# Mutating an antibody Fv against human PPT2

The target was human lysosomal thioesterase PPT2: SYKPVIVVHGLFDSSYSFRHLLEYINETHPGTVVTVLDLFDGRESLRPLWEQVQGFREAVVPIMAKAPQGVHLICYSQGGLVCRALLSVMDDHNVDSFISLSSPQMGQYGDTDYLKWLFPTSMRSNLYRICYSPWGQEFSICNYWHDPHHDDLYLNASSFLALINGERDHPNATVWRKNFLRVGHLVLIGGPDDGVITPWQSSFFGFYDANETVLEMEEQLVYLRDSFGLKTLLARGAIVRCPMAGISHTAWHSNRTLYETCIEPWLS

The starting Fv, numbered sequentially along each chain, was: VH: QVQLVQSGAEVKKPGSSVKVSCKASGGTFSSYAISWVRQAPGQGLEYLGYIIPIFGTTNYNEKFKGRVTITADKSTSTAYMELSSLRSEDTAVYYCARVGYDSRGYEPFDYWGQGTMVTVSS VL: DVVMTQSPLSLPVTLGQPASISCRSSQSLVYSDGNTYLYWFQQRPGQSPRRLIYKVSNRDSGVPDRFSGSGSGTDFTLKISRVEAEDVGVYYCMQGTHWPYTFGQGTKLEIK

Computed backbone of the complex, before any changes:
């Protein structure tokens, strides 16, 4: 039988969005127990990410306890950050495949398609003014906003991303790294036509330098210092990179070719 | 230059509701938090809550939760505060205030509206 | 809620003399990012509040250099080195570290 699959949704999202993914899993892995977590839906997805991590942790514990052979995580968009933090804070997780589906793993710095209709002018150069404040850090988007032109503010103010990336000292950093390294595979999925994740290489732990030139995962300080285990995972052969062009942000979980190519092989 | 202009004074009966507006000009409305603070006659300042228009999210002081609603209309650059089930102790000047930024960093409440007197009497 | 306690509540001062206002919080105002979100506001008679000092000790643009802020942790002070007639009003401290954000009771500065 197949390991159970737990699905964690993204910003302004709900469990209904994954109905096609569920259908694909049922067709290729019949009998697989799939749970799409119905927490922090819609506007509740703007609550602080640490609050979301705690709530999702409470929901996954009984599922993992019933599956001693392990589980898989499929985590979409903002949900991929929730899942990574979950794997860091849980010393007893039994996750085999962590599938990160177009998630802003190194942060977000973009005038996103879903925000452009809210703002007729570019806001990415100005959003640091809200996000790097106590007010802003109460909201999930700001927990992973990463302005490459205000890196000192990011490092000082981020209550989530800078901590889970090991970019700021934290007494739990060693334990978090140890816990995260218990994962069997880290499957990174994303692509250049996403339209929301900016830069799209954030889904692969790439990100902008101060000149907005994208540095790939292996060029990032957090990788080079192995702050939370990326270098160790890569050396172990546990990181799978699955880029795919032609898929918009809302279509990752409803594209059959993407599922068959990037997700299906990891649902043992 | 940023300006916050509030709606005019209101006289209300107990049990009714009031909705005060705060129109922002001279800046990017949706990129900033708009806060609401009140001051009863002869009293100090009391924080009610805020909205971040870009995210559409609000946070309310627990003391007022259930009676206060803060909204924003991005098309008109206007924030609103509505207080329901009015009581005489809600008589106060209601201010909106902005969280903003300049070259020296993040600066909460850098601009305040002129205030709106709300009087609750029978 | 974090309680902000100001002292004194009424401060009559002779023109040209110094003034000092104390603000004490019931909890540390040092945030997880290492910053201390303590602010001072001035409210002149009949006017909206005006920010004077941000993050403990930083003067806002256009605030005279006779105003200074200091302190750390839970204890903070606003000083006016030489009080002028235009300084009449009520002064409030505010903390922005802990939700909900809270103000001190105010200190009324008067010329005697």
């Amino acid at each position: 039988s197949y390991k159970p699959v737990i699905v964690v949704h993204g910003l302004f999202d709900s469990s209904y969005s994954f109905r096609h993914l569920l259908e694909y899993i049922n067709e290729t892995h019949p009998g697989t127990v799939v749970t799409v977590l119905d927490l922090f839906d819609g506007r509740e997805s703007l609550r602080p990410l640490w609050e979301q991590v705690q709530g999702f942790r409470e929901a996954v514990v009984p599922i993992m306890a019933k599956a001693p052979q392990g589980v898989h995580l499929i985590c979409y968009s903002q949900g991929g950050l929730v899942c990574r933090a979950l794997l860091s804070v849980m010393d007893d997780h039994n996750v085999d495949s962590f599938i990160s589906l177009s998630s802003p793993q190194m942060g977000q710095y973009g005038d996103t398609d879903y925000l452009k209709w809210l703002f007729p002018t570019s806001m990415r150069s100005n959003l640091y003014r809200i996000c790097y404040s106590p007010w802003g850090q109460e909201f999930s988007i700001c927990n992973y906003w990463h302005d490459p032109h205000h890196d000192d503010l990011y490092l000082n103010a981020s209550s989530f991303l800078a901590l889970i990336n090991g970019e700021r000292d934290h007494p739990n950093a060693t334990v978090w790294r140890k816990n995260f390294l218990r994962v069997g595979h880290l499957v990174l999925i994303g692509g250049p036509d996403d339209g929301v994740i900016t830069p799209w290489q954030s889904s692969f732990f790439g990100f902008y330098d101060a000149n907005e030139t994208v540095l790939e995962m292996e060029e990032q300080l957090v990788y080079l210092r192995d702050s939370f285990g990326l270098k160790t995972l890569l050396a172990r052969g546990a990181i799978v990179r699955c880029p795919m062009a032609g898929i918009s942000h809302t279509a990752w979980h409803s594209n059959r070719t993407l599922y068959e190519t990037c997700i299906e092989p990891w649902l043992s | 230059q940023v300006q916050l202009v509030q709606s005019g004074a209101e006289v209300k009966k107990p049990g009714s509701s009031v909705k005060v507006s705060c129109k922002a000009s001279g800046g990017t409305f949706s990129s900033y938090a708009i806060s609401w603070v009140r001051q009863a006659p002869g009293q100090g300042l009391e924080y009610l809550g805020y909205i971040i228009p870009i995210f559409g999210t609000t946070n309310y002081n627990e003391k007022f939760k259930g009676r206060v609603t803060i909204t924003a209309d991005k098309s008109t650059s206007t924030a609103y505060m509505e207080l329901s089930s009015l009581r005489s102790e809600d008589t106060a000047v209601y201010y909106c205030a902005r969280v903003g930024y300049d070259s020296r960093g993040y600066e909460p409440f850098d601009y305040w509206g002129q205030g709106t007197m709300v009087t609750v009497s029978s | 809620d974090v309680v902000m306690t100001q002292s004194p509540l009424s401060l009559p001062v002779t023109l040209g003399q110094p003034a000092s206002i104390s603000c004490r919080s019931s909890q540390s105002l040092v945030y997880s990012d290492g910053n201390t979100y303590l602010y001072w506001f001035q409210q002149r008679p009949g006017q909206s509040p005006r920010r004077l000092i941000y993050k403990v000790s930083n003067r806002d643009s256009g605030v005279p250099d006779r105003f200074s802020g200091s302190g750390s942790g839970t204890d903070f002070t606003l000083k006016i080195s030489r009080v002028e007639a235009e300084d009449v009003g009520v002064y409030y401290c505010m903390q922005g570290t802990h939700w909900p954000y809270t103000f001190g009771q105010g200190t009324k500065l008067e010329i005697k």

All structures and binding outcomes here are computed predictions, and none comes from an assay.

## CDR-H2 and CDR-L3

Step 1 made H:T58A/L:H98Y (H: and L: mark the binder's heavy and light chains, and target residues have no prefix). It gave a large predicted gain and became the parent. H:Ala58 only grazed Phe139, and L:Tyr98 had no lasting contact. The starting Fv had no reliable binding mode for comparison, so the contacts left the gain unexplained.

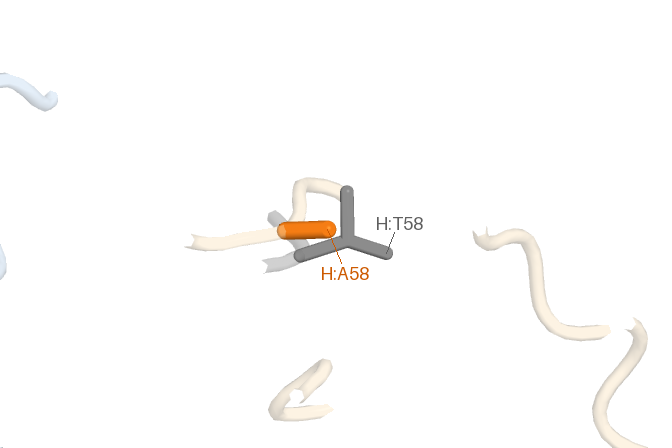
H:T58A is shown with the old side chain gray and the new one orange, with no target residue (blue in other close-ups) near enough to draw. Throughout, dashed lines are the polar contacts of just the one model drawn; only those that persist from model to model count as bonds in the text.

In step 2, H:Y50W/L:Y98H, predicted affinity fell sharply, and the parent stayed. H:Tyr50 had lain against Trp135 and Phe139 and hydrogen-bonded to the Trp135 backbone. Tryptophan kept the packing and reached Glu138, but the bond disappeared, as did the contact of L:Met94 with Trp135. Since neither residue at L:98 engaged the target, crowding by the larger indole was a plausible cause.

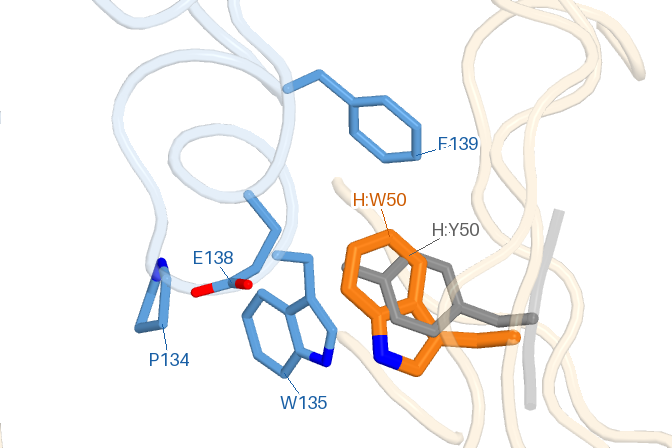
H:Y50W is shown beside target Pro134, Trp135, Glu138 and Phe139.

## CDR-H1 and the surroundings of Trp135

Step 3, H:S31H/H:R104Y/L:Y98H, left predicted affinity about the same and was not kept. H:His31 rested on Met123, where serine had only brushed Met123 and Ile130. The other mutated positions stayed clear of the target. Elsewhere, H:Phe55 picked up Ile130 while L:Tyr101 lost its packing on Pro134, perhaps an even trade.

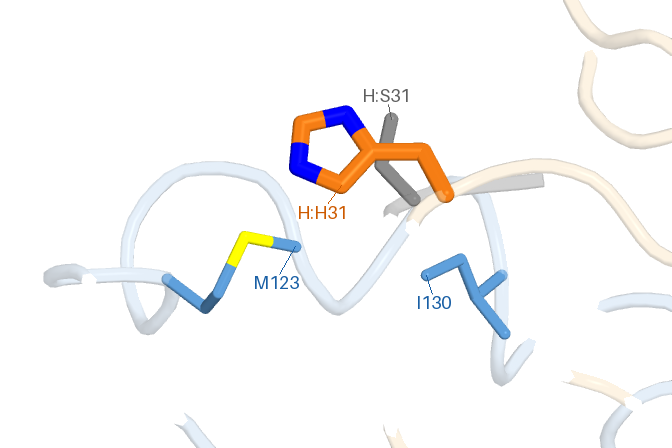
H:S31H is shown with target Met123 and Ile130.

Step 4 combined H:V99G/H:R104Y/L:Y98Q/L:W99F/L:Y101F. The modelled interaction got stronger, making this the new parent. L:Phe101 still covered Pro134 and Trp135 but, lacking a hydroxyl, no longer bonded to their backbone. L:Phe99 met Glu138 as tryptophan had. H:Gly99 gave up valine's contact with Trp135, H:Tyr47 lost its hydrogen bond to that residue, and H:104 and L:98 remained unengaged. These changes, mostly losses, did not account for the improvement.

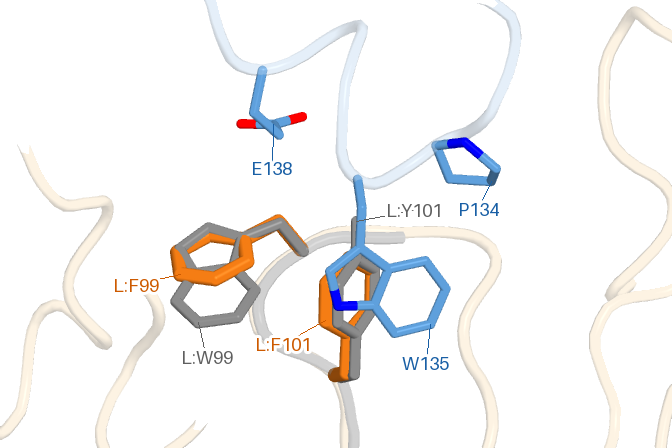
L:Y101F and L:W99F are shown against target Pro134, Trp135 and Glu138.

## The Phe139 patch and its rim

Step 5, H:I52V/H:F55W/H:N59E/L:Y37W/L:M94W, brought a large predicted loss and was discarded. H:Val52 retained Ile130 and Phe139. H:Trp55 kept phenylalanine's contacts with Phe139, Ile141 and Cys142 and spread onto Leu118, Leu127 and Cys131, while hydrogen bonds around the loop rearranged. H:Glu59 replaced asparagine's hydrogen bonds to Arg47 and Glu138 with a salt bridge to the former and a like charge beside the latter. Both new light-chain tryptophans touched Trp135. Three added indoles may have overfilled the interface, although no single mutation could be blamed.

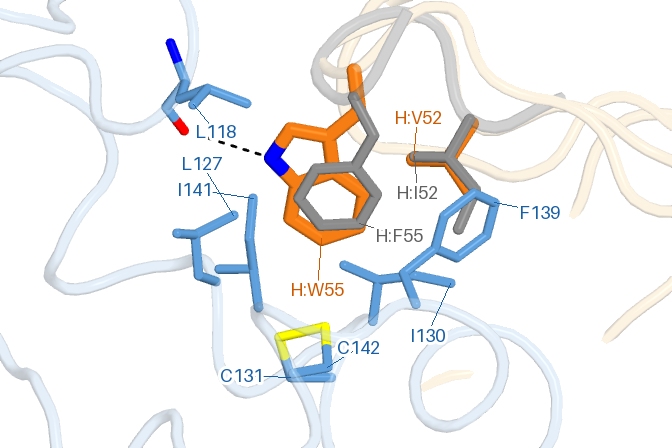
H:F55W and H:I52V are shown among target Leu118, Leu127, Ile130, Cys131, Phe139, Ile141 and Cys142.

The two reversions of step 6, H:A58T/L:F99W, were predicted to be slightly harmful and were dropped. H:Thr58, like alanine, only skimmed Phe139, and either aromatic at L:99 lay against Glu138. H:Tyr47 regained its bond to Trp135, and H:Ile54 and H:Phe55 reached Leu127, with H:Ile54 leaving Leu115. Nothing here clearly explained the small decline.

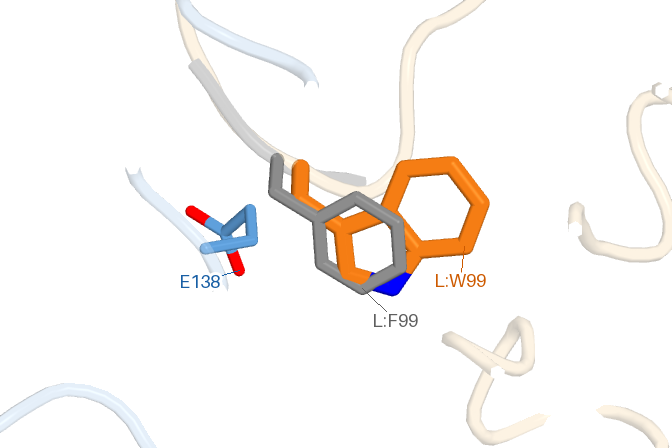
L:F99W is shown next to target Glu138.

With H:A33V/H:T57Y/H:Y101E/H:P108L/L:S32M in step 7, the modelled interaction got weaker, so the parent stood. H:Tyr57 added a hydrogen bond to Glu44, and H:Glu101 made a salt bridge with Arg129, where tyrosine had packed. L:Met32 traded serine's bond to the Asn156 backbone for contacts with Ala157, Ser159 and Arg168. H:Val33 and H:Leu108 still touched Trp135, but with more bulk. Crowding there, or the cost of desolvating the new polar groups, may have outweighed the added contacts.

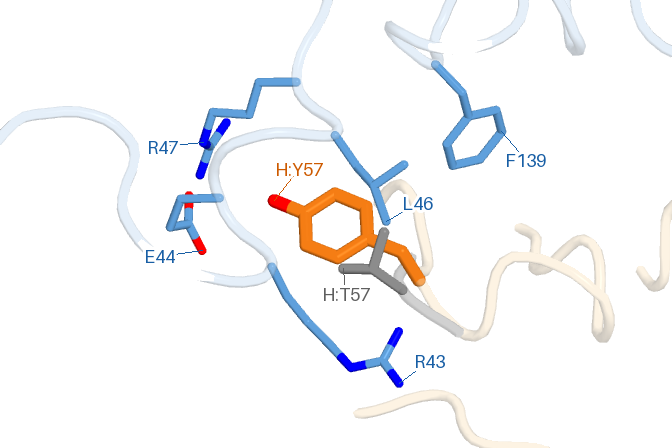
H:T57Y is shown with target Arg43, Glu44, Leu46, Arg47 and Phe139.

## The charged edge at Arg47 and Glu138

Step 8, H:S31D/H:N59E/H:G100S/L:Q98K/L:F99W, yielded a slight predicted gain and was carried forward. H:Asp31 settled on Met123. H:Glu59 again exchanged asparagine's hydrogen bonds for attraction to Arg47 and likely repulsion from Glu138. L:Trp99 stayed on Glu138, and H:Ser100 and L:Lys98 made no persistent contact. Nearby, H:Tyr47 bonded to Trp135, H:Phe55 gained Leu127 and H:Tyr101 gained Ile130, so the benefit may have been spread over several small adjustments.

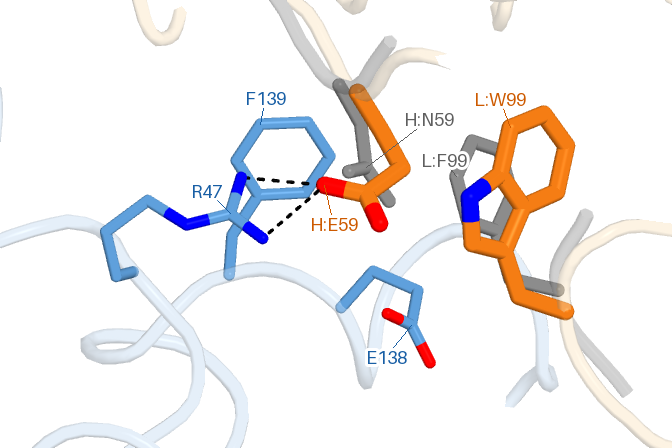
H:N59E and L:F99W are shown near target Arg47, Glu138 and Phe139.

Predicted affinity fell steeply in step 9, H:I54T/H:E59Y, and the pair was set aside. H:Ile54 had covered Leu118, Phe119, Pro120 and Met123. The smaller, polar threonine bonded to the Leu118 backbone but let go of Pro120 and Met123. H:Tyr59 lost the Arg47 salt bridge, instead lying across Pro48, Glu138 and Phe139 and bonding to the Glu138 backbone. The recently gained Leu127 and Ile130 contacts also vanished. Poorer hydrophobic coverage was one likely cause, but the tyrosine could have contributed.

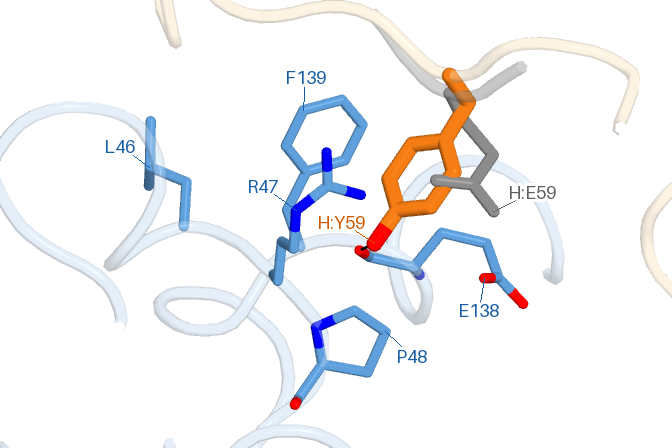
H:E59Y is shown with target Leu46, Arg47, Pro48, Glu138 and Phe139.

Step 10, H:A33S/H:E59N, was predicted to be harmless but no help, and the parent remained. H:Ser33 lost alanine's contact with Trp135, and H:Asn59 touched Glu138 and Phe139 without bridging to Arg47. Removing the carboxylate took away an attraction and a repulsion together, which may have roughly cancelled.

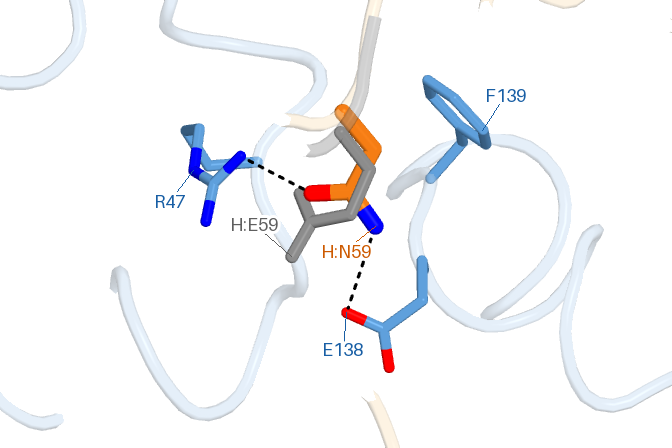
H:E59N is shown beside target Arg47, Glu138 and Phe139.

In step 11, H:E59R/H:Y104T/H:P108A, predicted affinity rose, giving a new parent. H:Arg59 formed salt bridges with Glu51 and Glu138 and stretched over Pro48 and Phe139, at the price of sitting near Arg47. H:Ala108 touched Trp135 as proline had, H:Thr104 stayed unengaged, and H:Asp31 gained a salt bridge to Arg129. A positive charge appeared to suit this mixed patch better than a negative one, though arginine was never tested alone.

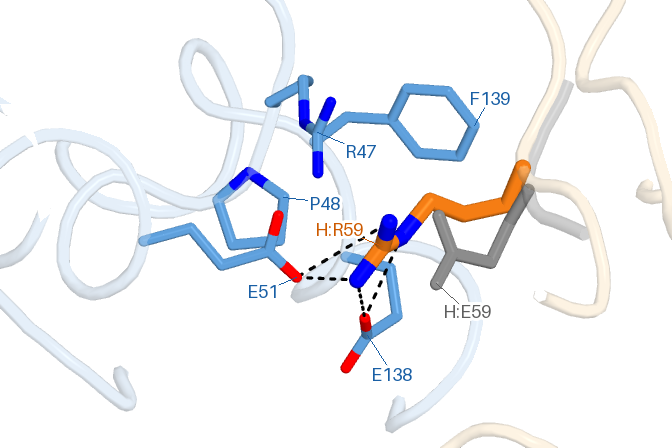
H:E59R is shown among target Arg47, Pro48, Glu51, Glu138 and Phe139.

## Around Pro134 and Trp135

Step 12, H:Y50M/L:D33Q, made little difference to the modelled interaction and was not adopted. H:Met50 packed against Trp135, Glu138 and Phe139 without tyrosine's bond to the Trp135 backbone. L:Gln33 touched Arg168, whereas aspartate had engaged Asn156 and Ala157. The hydrogen bond from H:50 thus looked dispensable, supporting bulk or shape as the trouble with tryptophan in step 2.

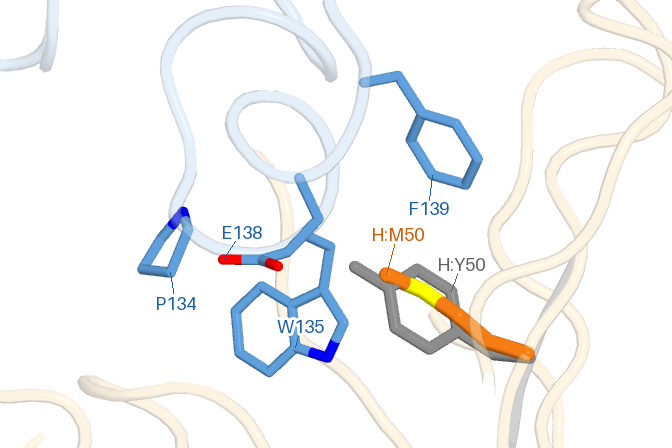
H:Y50M is shown against target Pro134, Trp135, Glu138 and Phe139.

The lone mutation of step 13, L:Y31T, was predicted to be neutral, and the parent was retained. Tyrosine had rested on Pro134, while the shorter threonine found no stable partner. That ring contact seemed expendable, or was offset by shifts such as a new salt bridge from H:Glu62 to Arg47.

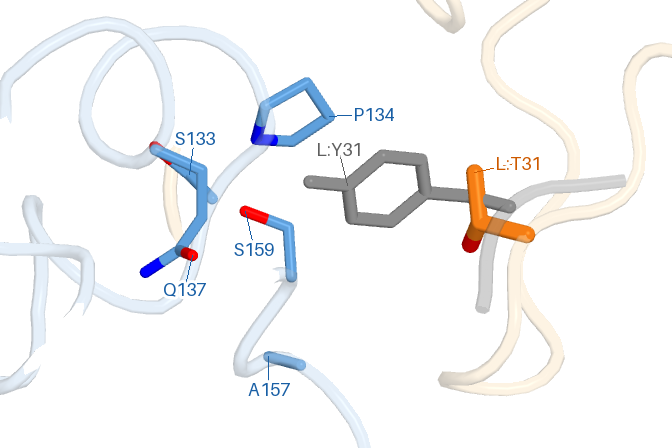
L:Y31T is shown with target Ser133, Pro134, Gln137, Ala157 and Ser159.

After H:A108P/L:K98R in step 14, predicted affinity held about level, and neither mutation was kept. Proline and alanine both met Trp135, and neither basic residue at L:98 engaged the target. This suggested that H:P108A had contributed little in step 11.

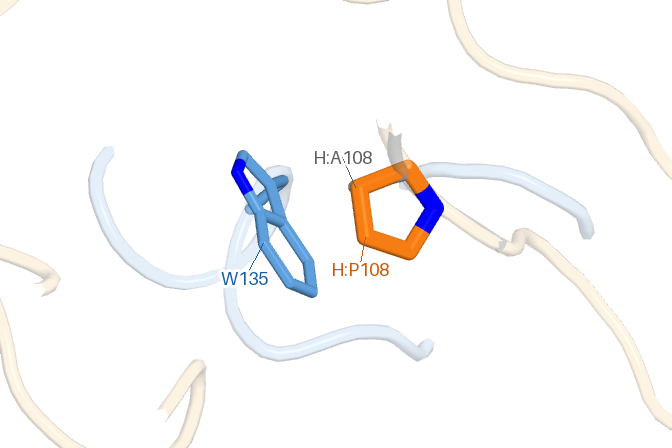
H:A108P is shown beside target Trp135.

## The interface as a whole

The best design came from step 11, with a confidently modelled interface and a large predicted gain over the start. It carried H:S31D/H:T58A/H:N59R/H:V99G/H:G100S/H:R104T/H:P108A/L:H98K/L:Y101F.

Its sequence was: VH: QVQLVQSGAEVKKPGSSVKVSCKASGGTFSDYAISWVRQAPGQGLEYLGYIIPIFGTARYNEKFKGRVTITADKSTSTAYMELSSLRSEDTAVYYCARGSYDSTGYEAFDYWGQGTMVTVSS VL: DVVMTQSPLSLPVTLGQPASISCRSSQSLVYSDGNTYLYWFQQRPGQSPRRLIYKVSNRDSGVPDRFSGSGSGTDFTLKISRVEAEDVGVYYCMQGTKWPFTFGQGTKLEIK

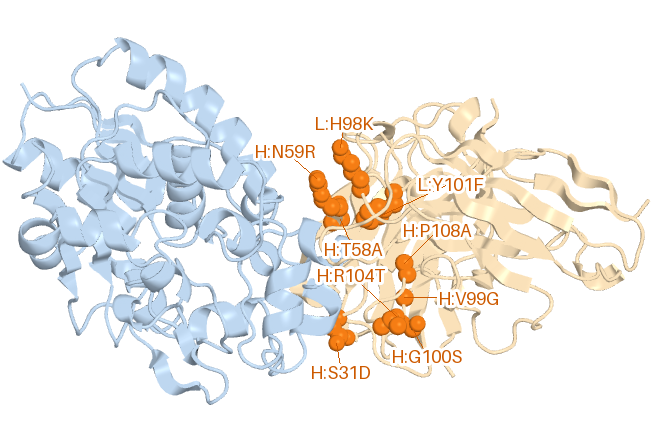
The final complex is shown with the target pale blue, the binder pale orange and side chains that differ from the start as orange spheres.

The predictions favored a largely aromatic enclosure for Pro134 and Trp135, built from H:Tyr47, H:Tyr50, H:Tyr106, L:Tyr37, L:Tyr39, L:Met94 and L:Phe101, with small residues at H:33 and H:108. Methionine was tolerated at H:50. They also favored hydrophobic H:Ile52, H:Ile54 and H:Phe55 across Phe119, Met123, Leu127, Ile130 and Phe139. At the edges, the preferred design placed arginine at H:59 toward Glu51 and Glu138, an aromatic at L:99 against Glu138, and aspartate at H:31 near Arg129.

The changes to avoid, each seen only in combination, were tryptophan at H:50, H:55, L:37 or L:94, larger aliphatic residues at H:33 and H:108, and threonine at H:54 paired with tyrosine at H:59. Extra contacts from bigger side chains were a poor guide to predicted affinity.